# Mutational analysis of a nanobody designed against APE_1087b

The surface covered by the nanobody was a largely helical face of the archaeal DNA-binding protein APE_1087b, where aliphatic side chains lay among charged and polar ones.

Target sequence: MSYEYDDELEEIRRRKMLELQRRLEEERRREEEQARLRAQKDAILRRLLTSKARERLANLRLVRPEIAEAAENAVIQLVQTGRITPPVDDDTLVQILLELDRSTRRDFEIRIKRK

Starting nanobody: QVQLQESGGGLVQAGGSLRLSCAASGSISSDNAYGWYRQAPGKEREFVAGISSSGFAIYADSVKGRFTISRDNAKNTVYLQMNSLKPEDTAVYYCAVHPWRGDPRTGRLHLEYDYWGQGTQVTVSS

Predicted starting complex, target first:
Amino acid sequence: MSYEYDDELEEIRRRKMLELQRRLEEERRREEEQARLRAQKDAILRRLLTSKARERLANLRLVRPEIAEAAENAVIQLVQTGRITPPVDDDTLVQILLELDRSTRRDFEIRIKRK
Amino acid sequence: QVQLQESGGGLVQAGGSLRLSCAASGSISSDNAYGWYRQAPGKEREFVAGISSSGFAIYADSVKGRFTISRDNAKNTVYLQMNSLKPEDTAVYYCAVHPWRGDPRTGRLHLEYDYWGQGTQVTVSS
Repeated sequence: MSYEYDDELEEIRRRKMLELQRRLEEERRREEEQARLRAQKDAILRRLLTSKARERLANLRLVRPEIAEAAENAVIQLVQTGRITPPVDDDTLVQILLELDRSTRRDFEIRIKRK
Repeated sequence: QVQLQESGGGLVQAGGSLRLSCAASGSISSDNAYGWYRQAPGKEREFVAGISSSGFAIYADSVKGRFTISRDNAKNTVYLQMNSLKPEDTAVYYCAVHPWRGDPRTGRLHLEYDYWGQGTQVTVSS
């Protein structure tokens, strides 16, 4: 009994250590993937935006990072689908930003209620 | 159809203030975004300020800190408070509306302005 109890505790500790190591490795992999995706996106955006548009977007990331990311993705999509021609100037970026900050909260609340 | 009517323009001394109004009528939604634009003689139209349906405001660099855009959805009216006016602000000011035309299922955006006002003159003397 006591000998099996010690073995059981050792097995629990080993499982806990392996689980912690797995979680740390998964976290590291996520961080590396996010950094890689960010670098790729930044390289693309440098070719797609004028310097003034990039400055506006950088300032926006400091205050409204969620809308800044949505705008980055929208710029890429609009260029890829031929809806706009690069380089995307500040005026066009402003129009994208105004379109993006719409009734998303209303749609989310309606979706939850209709579940 | 949406109709836009600007008012509140006029002649003002440098350093003065004006408040522009843009009253919207017709088929209007609280989901519309609005913009103020201006055009000086011999120049291209330029963006001044915009306000999203949630109230998020964006400004051209030349007017930041001096101009404030706001909206009153109950009156279907958009305002532009212009302070510390400079002669460079002299222009015809236009209101424009962005009705939402994107498809929420695809996330597509619509970048065309559908409706514009006729403009109101702002003249800032030295």

Numbering is sequential along each chain and follows no antibody scheme. Target residues V94, L97 and L98 formed a hydrophobic patch covered by binder A33, F47 and I58. Beside it, target D101 accepted hydrogen bonds from binder S52 and S54, while binder L109 in CDR3 reached target L78.

Structures and binding effects alike were computed with a model, not measured. Each mutant was made from, and compared with, the best design so far, called the parent.

## Mutant 1

G50D+L109N+L111N gave a large predicted loss. Binder L109 had packed against target L78, while binder G50 and L111 had only grazed target L98 and I84, respectively. The mutant could not be placed reliably. Polar groups may have suited these hydrophobic surroundings poorly, though no single mutation could be blamed.

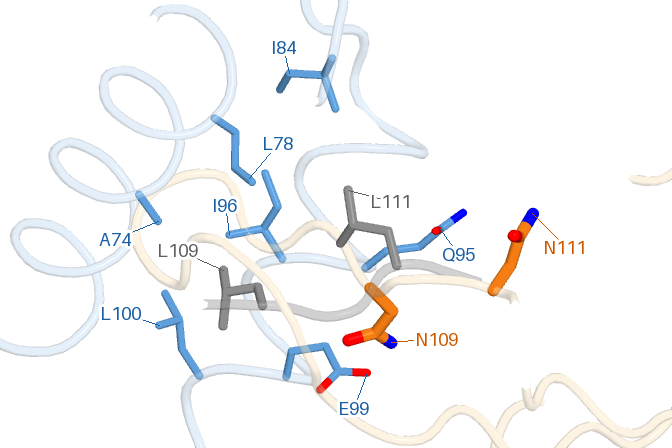
L109N+L111N laid onto the parent's pose near target L78, I84 and I96, with old side chains gray, new ones orange and target residues blue. Dashes in these pictures mark polar contacts in a single prediction; a bond that most other predictions lack is treated as absent in the text.

## Mutant 2

S52T was expected to reduce affinity. In CDR2, binder S52 had rested against target L98 and D101, hydrogen-bonding to the aspartate's side chain and backbone. Threonine retains the hydroxyl, so its extra methyl may have fitted awkwardly among this parent's neighboring residues, but no dependable pose was available to confirm this.

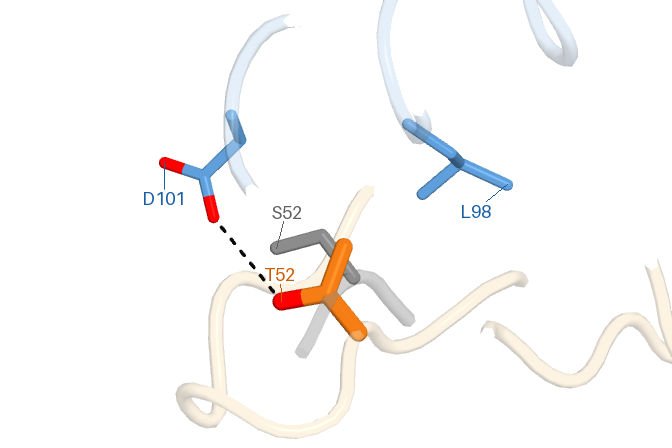
S52T beside target L98 and D101.

## Mutant 3

The S52F+R101D+H110N mutant was predicted to bind more weakly. Phenylalanine removed the hydroxyl that had bonded to target D101 and added a bulky ring, a plausible cost. Binder R101 and H110 had only brushed target R102 and R83, respectively, but their contribution could not be separated, and the new contacts were uncertain.

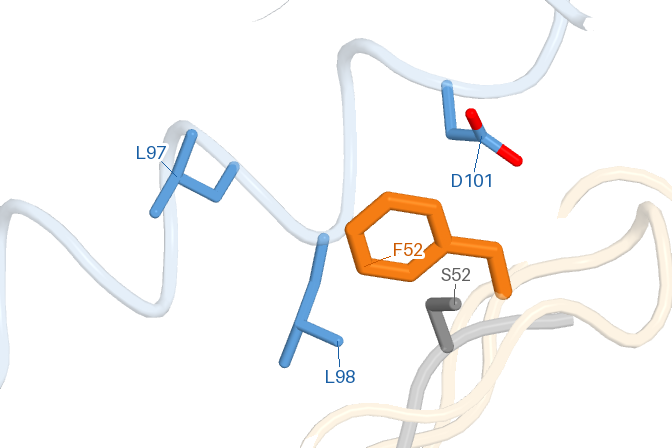
S52F with target L97, L98 and D101.

## Mutant 4

F56Y+H98R+R108Y was expected to hurt binding. The ring of binder F56 had lain against target R64, I67 and D101, where an added hydroxyl might be hard to accommodate. In CDR3, H98 had lightly touched target Q95 and E99, and binder R108 had skimmed target R83. Without a reliable pose, the cause remained open.

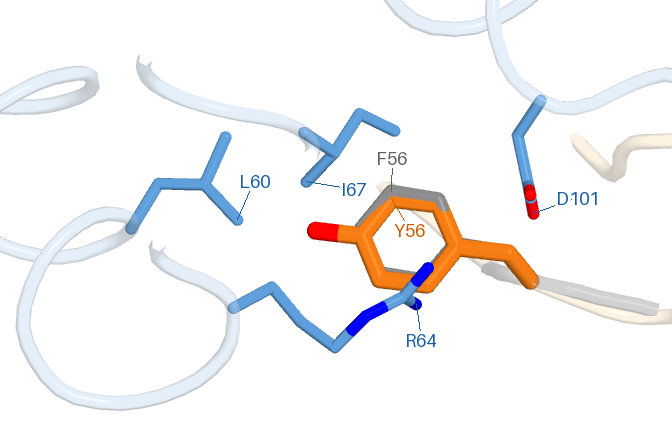
F56Y laid onto the parent's pose among target L60, R64, I67 and D101.

## Mutant 5

For Y34I+F56Q+L111N, the predicted loss was large. Glutamine replaced the binder's aromatic contact with target I67 by a flexible polar chain, while binder Y34 and L111 had been marginal neighbors of target L98 and I84. No convincing complex emerged, perhaps because too much nonpolar surface had been removed.

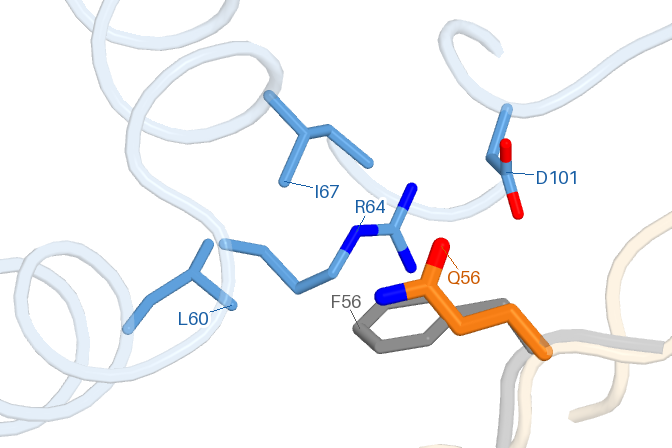
F56Q superimposed on the parent's pose near target R64, I67 and D101.

## Mutant 6

S52Q+F56Y+P99L was expected to reduce affinity sharply. Binder S52 and F56 had both contacted target D101, and enlarging them together may have crowded it. Binder P99 had scarcely met target E99 and R102, although losing a proline could also have loosened CDR3. The mutant's placement was unresolved.

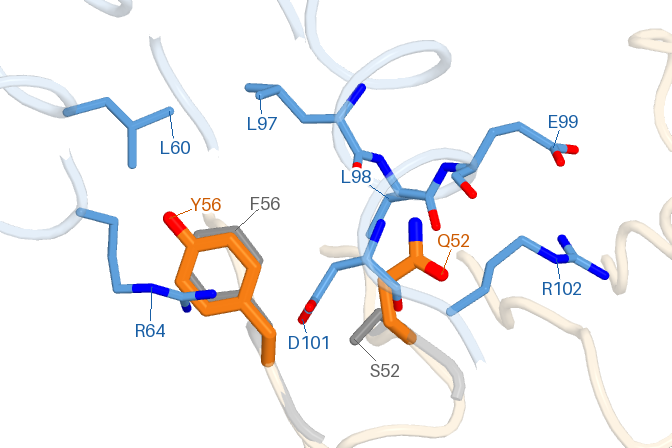
S52Q+F56Y laid onto the parent's pose around target R64, L98 and D101.

## Mutant 7

G50R alone produced a predicted loss. Binder G50, at the start of CDR2, had sat just within reach of target L98. The mutant had no trustworthy pose, but a long, charged side chain probably found little room beside the hydrophobic patch.

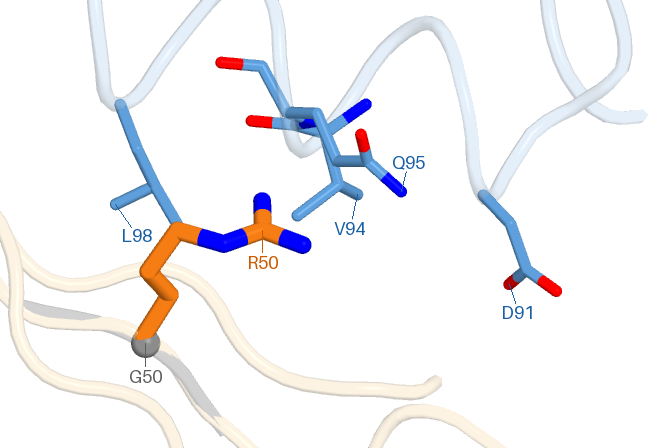
G50R laid onto the parent's pose near target D91, V94, Q95 and L98.

## Mutant 8

With S52R+R101G+H110N, the nanobody was predicted to bind more weakly. Arginine could in principle pair with target D101, yet no well-defined complex resulted, suggesting that the short reach of serine fitted better. The CDR3 mutations removed only faint contacts with target R102 and R83, but may also have contributed.

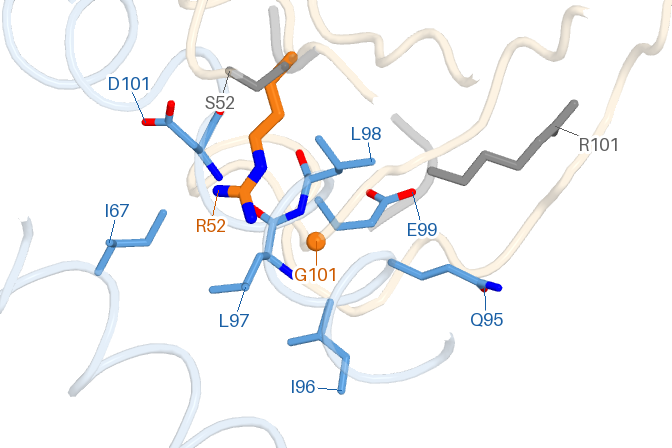
S52R+R101G superimposed on the parent's pose near target L98, E99 and D101.

## Mutant 9

Y59F+P104S+L109V gave a predicted gain and became the parent. Binder F59 kept its backbone hydrogen bond to target R56, which needed no tyrosine hydroxyl, and binder position 104 had no persistent contact before or after. Binder V109 gave up the leucine's packing against target L78 and bonded backbone to backbone with target R83.

The pose shifted, costing binder S52 its bond to the backbone of target D101 and binder F56 its packing against that residue. Binder L111 now engaged target T92 and Q95, and binder H98 bonded to target E99. Repositioning may therefore have mattered more than any new side chain.

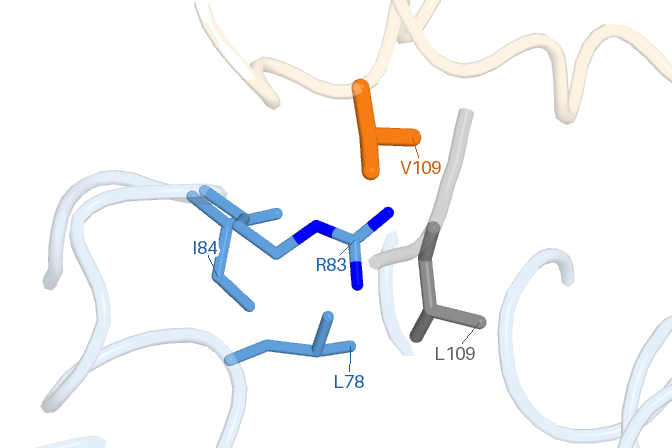
L109V near target L78, R83 and I84, with the old binder laid onto the new pose.

## Mutant 10

D31E+S53G+G107L was expected to hurt binding considerably. Binder D31 in CDR1 had bonded through its backbone to target R102. Binder S53 had grazed target D101 and R102, and binder G107 had grazed target R83. These modest contacts did not explain the result, and no reliable pose remained; adding and removing glycines may have altered the loops.

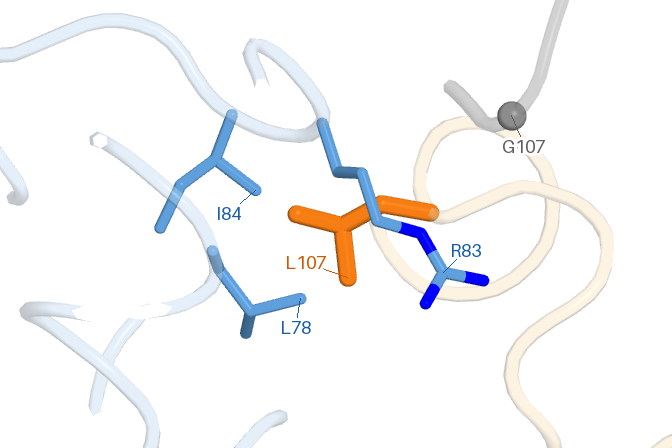
G107L laid onto the parent's pose beside target L78, R83 and I84.

## Mutant 11

A predicted loss followed Y34D+V109L+L111N. Binder L111 had packed against target T92 and bonded through its backbone to Q95, while binder V109 had held the backbone of target R83. The new contacts were undetermined. Asparagine may have packed poorly, or the aspartate at binder position 34 may have been unwelcome near target L98.

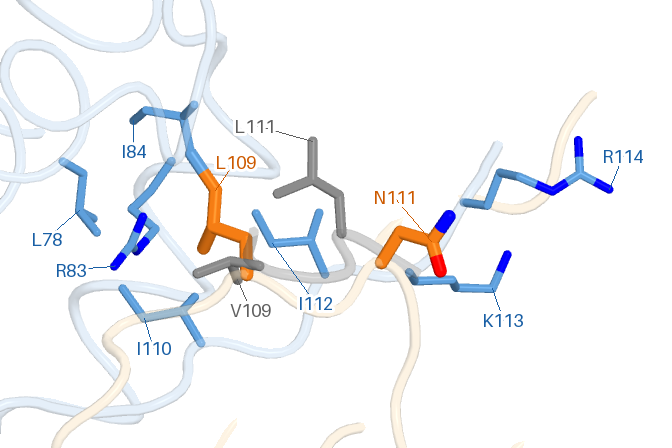
V109L+L111N with target residues including L78, R83 and I84.

## Mutant 12

Y34D+V109R+Y113R was expected to reduce affinity. In a shifted pose, binder D34 and R109 made no lasting contact, so the backbone bond to target R83 disappeared. Binder R113 merely brushed target Q95, much as tyrosine had, and binder S52 lost its packing against target L98. The added charges apparently found no partners to offset these losses.

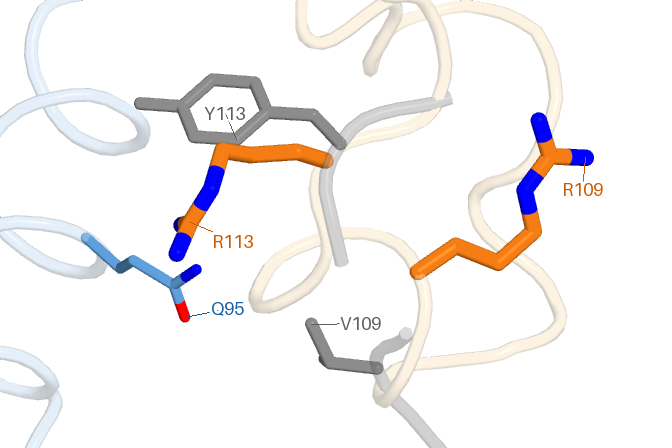
V109R+Y113R and target Q95, with the old binder laid onto the new pose.

## Mutant 13

H98K was expected to enhance affinity and was carried forward. The CDR3 histidine had packed against and hydrogen-bonded to target E99. Lysine kept that packing, formed a salt bridge with E99, lay against target L98, and hydrogen-bonded to target Q95 and, through its backbone, R102. The pose shifted, and binder S52 lost its packing against target L98.

Because this mutation came alone, the gain could be assigned to it. Lysine probably suited the site because its methylene chain could cover a leucine while its charged tip reached a glutamate.

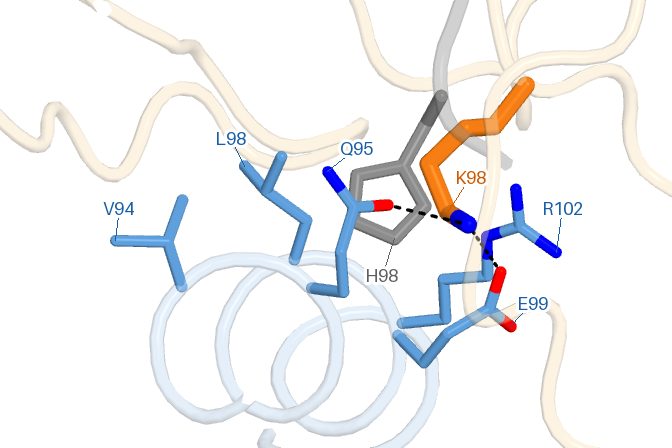
H98K among target Q95, L98, E99 and R102.

## Mutant 14

The N32D+I58G+G102H mutant was predicted to bind much more weakly. Binder I58 had covered target V94, L97 and L98, whereas binder N32 had only skimmed target R102 and binder G102 had no regular partner. Stripping the side chain from the hydrophobic patch was the likeliest cause, although the mutant could not be positioned with confidence.

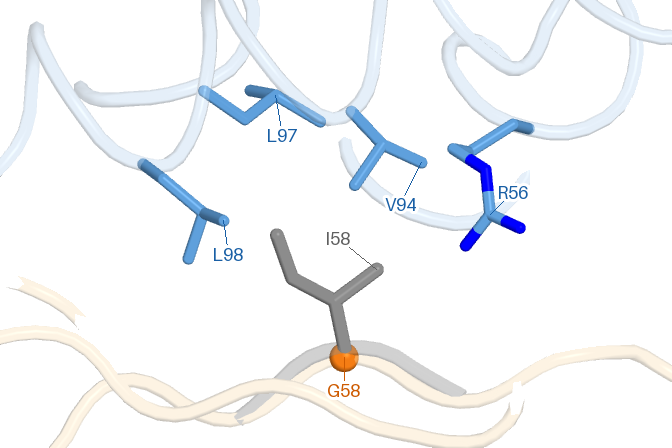
I58G laid onto the parent's pose over target V94, L97 and L98.

## Mutant 15

S53T+V109A+Y113M left predicted binding about the same, and the parent was retained. As the pose shifted, binder T53 and S54 gained backbone hydrogen bonds to target D101. However, binder A109 lost the valine's packing against target L78 and E99, and binder M113 lost the tyrosine's hydrogen bond to target Q95.

Packing also lapsed between binder I58 and target V94, and between binder K98 and target E99, with the lysine now near the like charge of target R102. Gains and losses appeared to cancel.

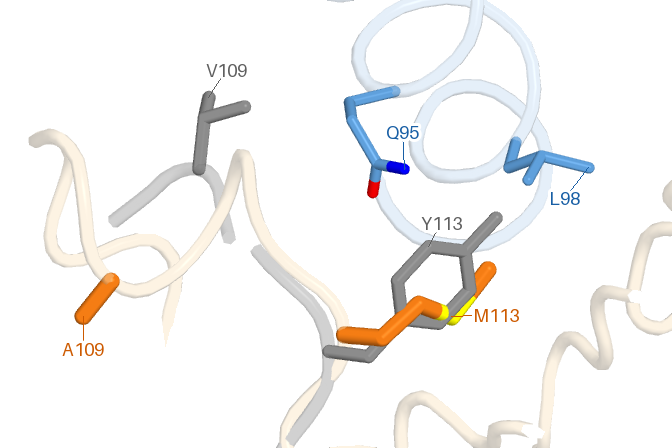
V109A+Y113M with target Q95 and L98, the old binder laid onto the new pose.

## Mutant 16

I58F+F59L+G102F led to a large predicted loss. Binder I58 had fitted against target V94, L97 and L98, where a rigid ring may have been too bulky. Binder F59 had bonded through its backbone to target R56, and binder G102 had lacked a stable contact. With no credible pose, none of the mutations could be singled out.

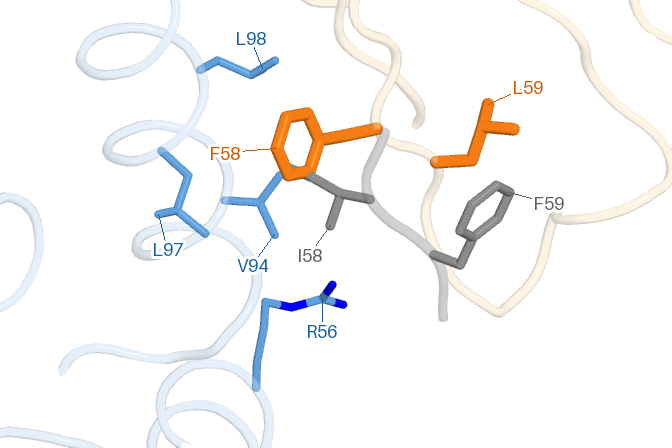
I58F+F59L with target R56, V94, L97 and L98.

## Mutant 17

With A33I+S52T+I58L, the nanobody was predicted to bind more tightly, and this mutant became the parent. Binder I33 extended the alanine's contact with target L98 to R102. Binder T52 kept the hydrogen bond to target D101 and regained packing against L98, while binder L58 still covered target V94, L97 and L98. Elsewhere, binder F56 gained packing against target L97 and L98, and binder D31 against target R102, although binder K98 no longer packed against target E99.

Fuller coverage of the hydrophobic patch probably explained the gain. S52T alone had been unfavorable in the starting design, so its effect either depended on its surroundings or was outweighed here.

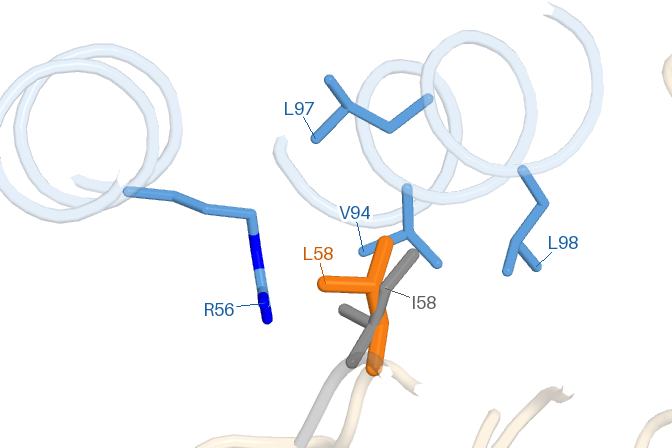
I58L with target R56, V94, L97 and L98.

## Mutant 18

D31N+N32D+V109L was expected to leave affinity essentially unchanged and was not adopted. Binder N31 kept the backbone bond to target R102 but lost the aspartate's packing and its salt bridge with target R106. Binder position 32 still only grazed target R102. Binder L109 added target I96 to the valine's contacts with L78 and E99, perhaps compensating for the lost charge pair.

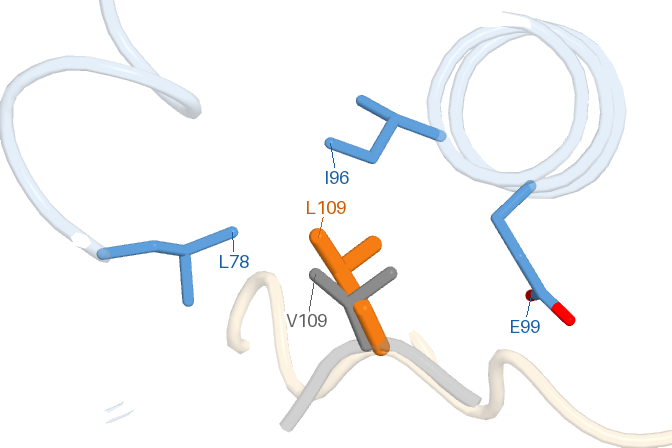
V109L beside target L78, I96 and E99.

## The resulting design and the preferences of the target

The best design was mutant 17, which carried A33I+S52T+I58L+Y59F+H98K+P104S+L109V. It represented a large predicted gain over the start, with an interface modelled at moderate confidence.

Final nanobody: QVQLQESGGGLVQAGGSLRLSCAASGSISSDNIYGWYRQAPGKEREFVAGITSSGFALFADSVKGRFTISRDNAKNTVYLQMNSLKPEDTAVYYCAVKPWRGDSRTGRVHLEYDYWGQGTQVTVSS

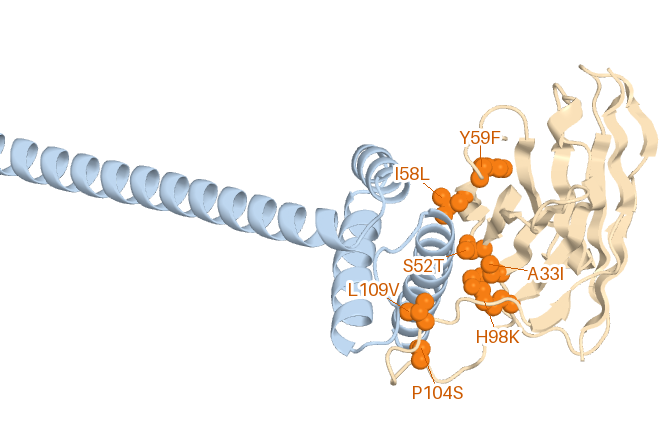
The final complex, with the target pale blue, the binder pale orange and side chains that differ from the start as orange spheres.

The predictions favored close nonpolar coverage of target V94, L97 and L98, supplied by aliphatic residues at binder positions 33 and 58 and phenylalanines at 47 and 56. Target D101 was best served by small hydroxyl side chains at binder positions 52 and 54, with threonine at 52 succeeding only in combination. The clearest single preference was lysine at binder position 98, facing target E99 and Q95.

Around this core, binder Y37 and Y113 hydrogen-bonded to target Q95, while binder D31 and W100 met target R102 and R106. Binder position 109, near target L78, accommodated valine or leucine, and position 59 contributed through its backbone.

The predictions disfavored charged residues at binder positions 34 and 50, large ones at 52, more polar ones at 56, 109 and 111, and glycine or phenylalanine at 58. Apart from G50R, these cautions came from combined mutations and remain tentative. Overall, they favored a binder that covers the hydrophobic patch without crowding it and places charge where the target offers an opposite one.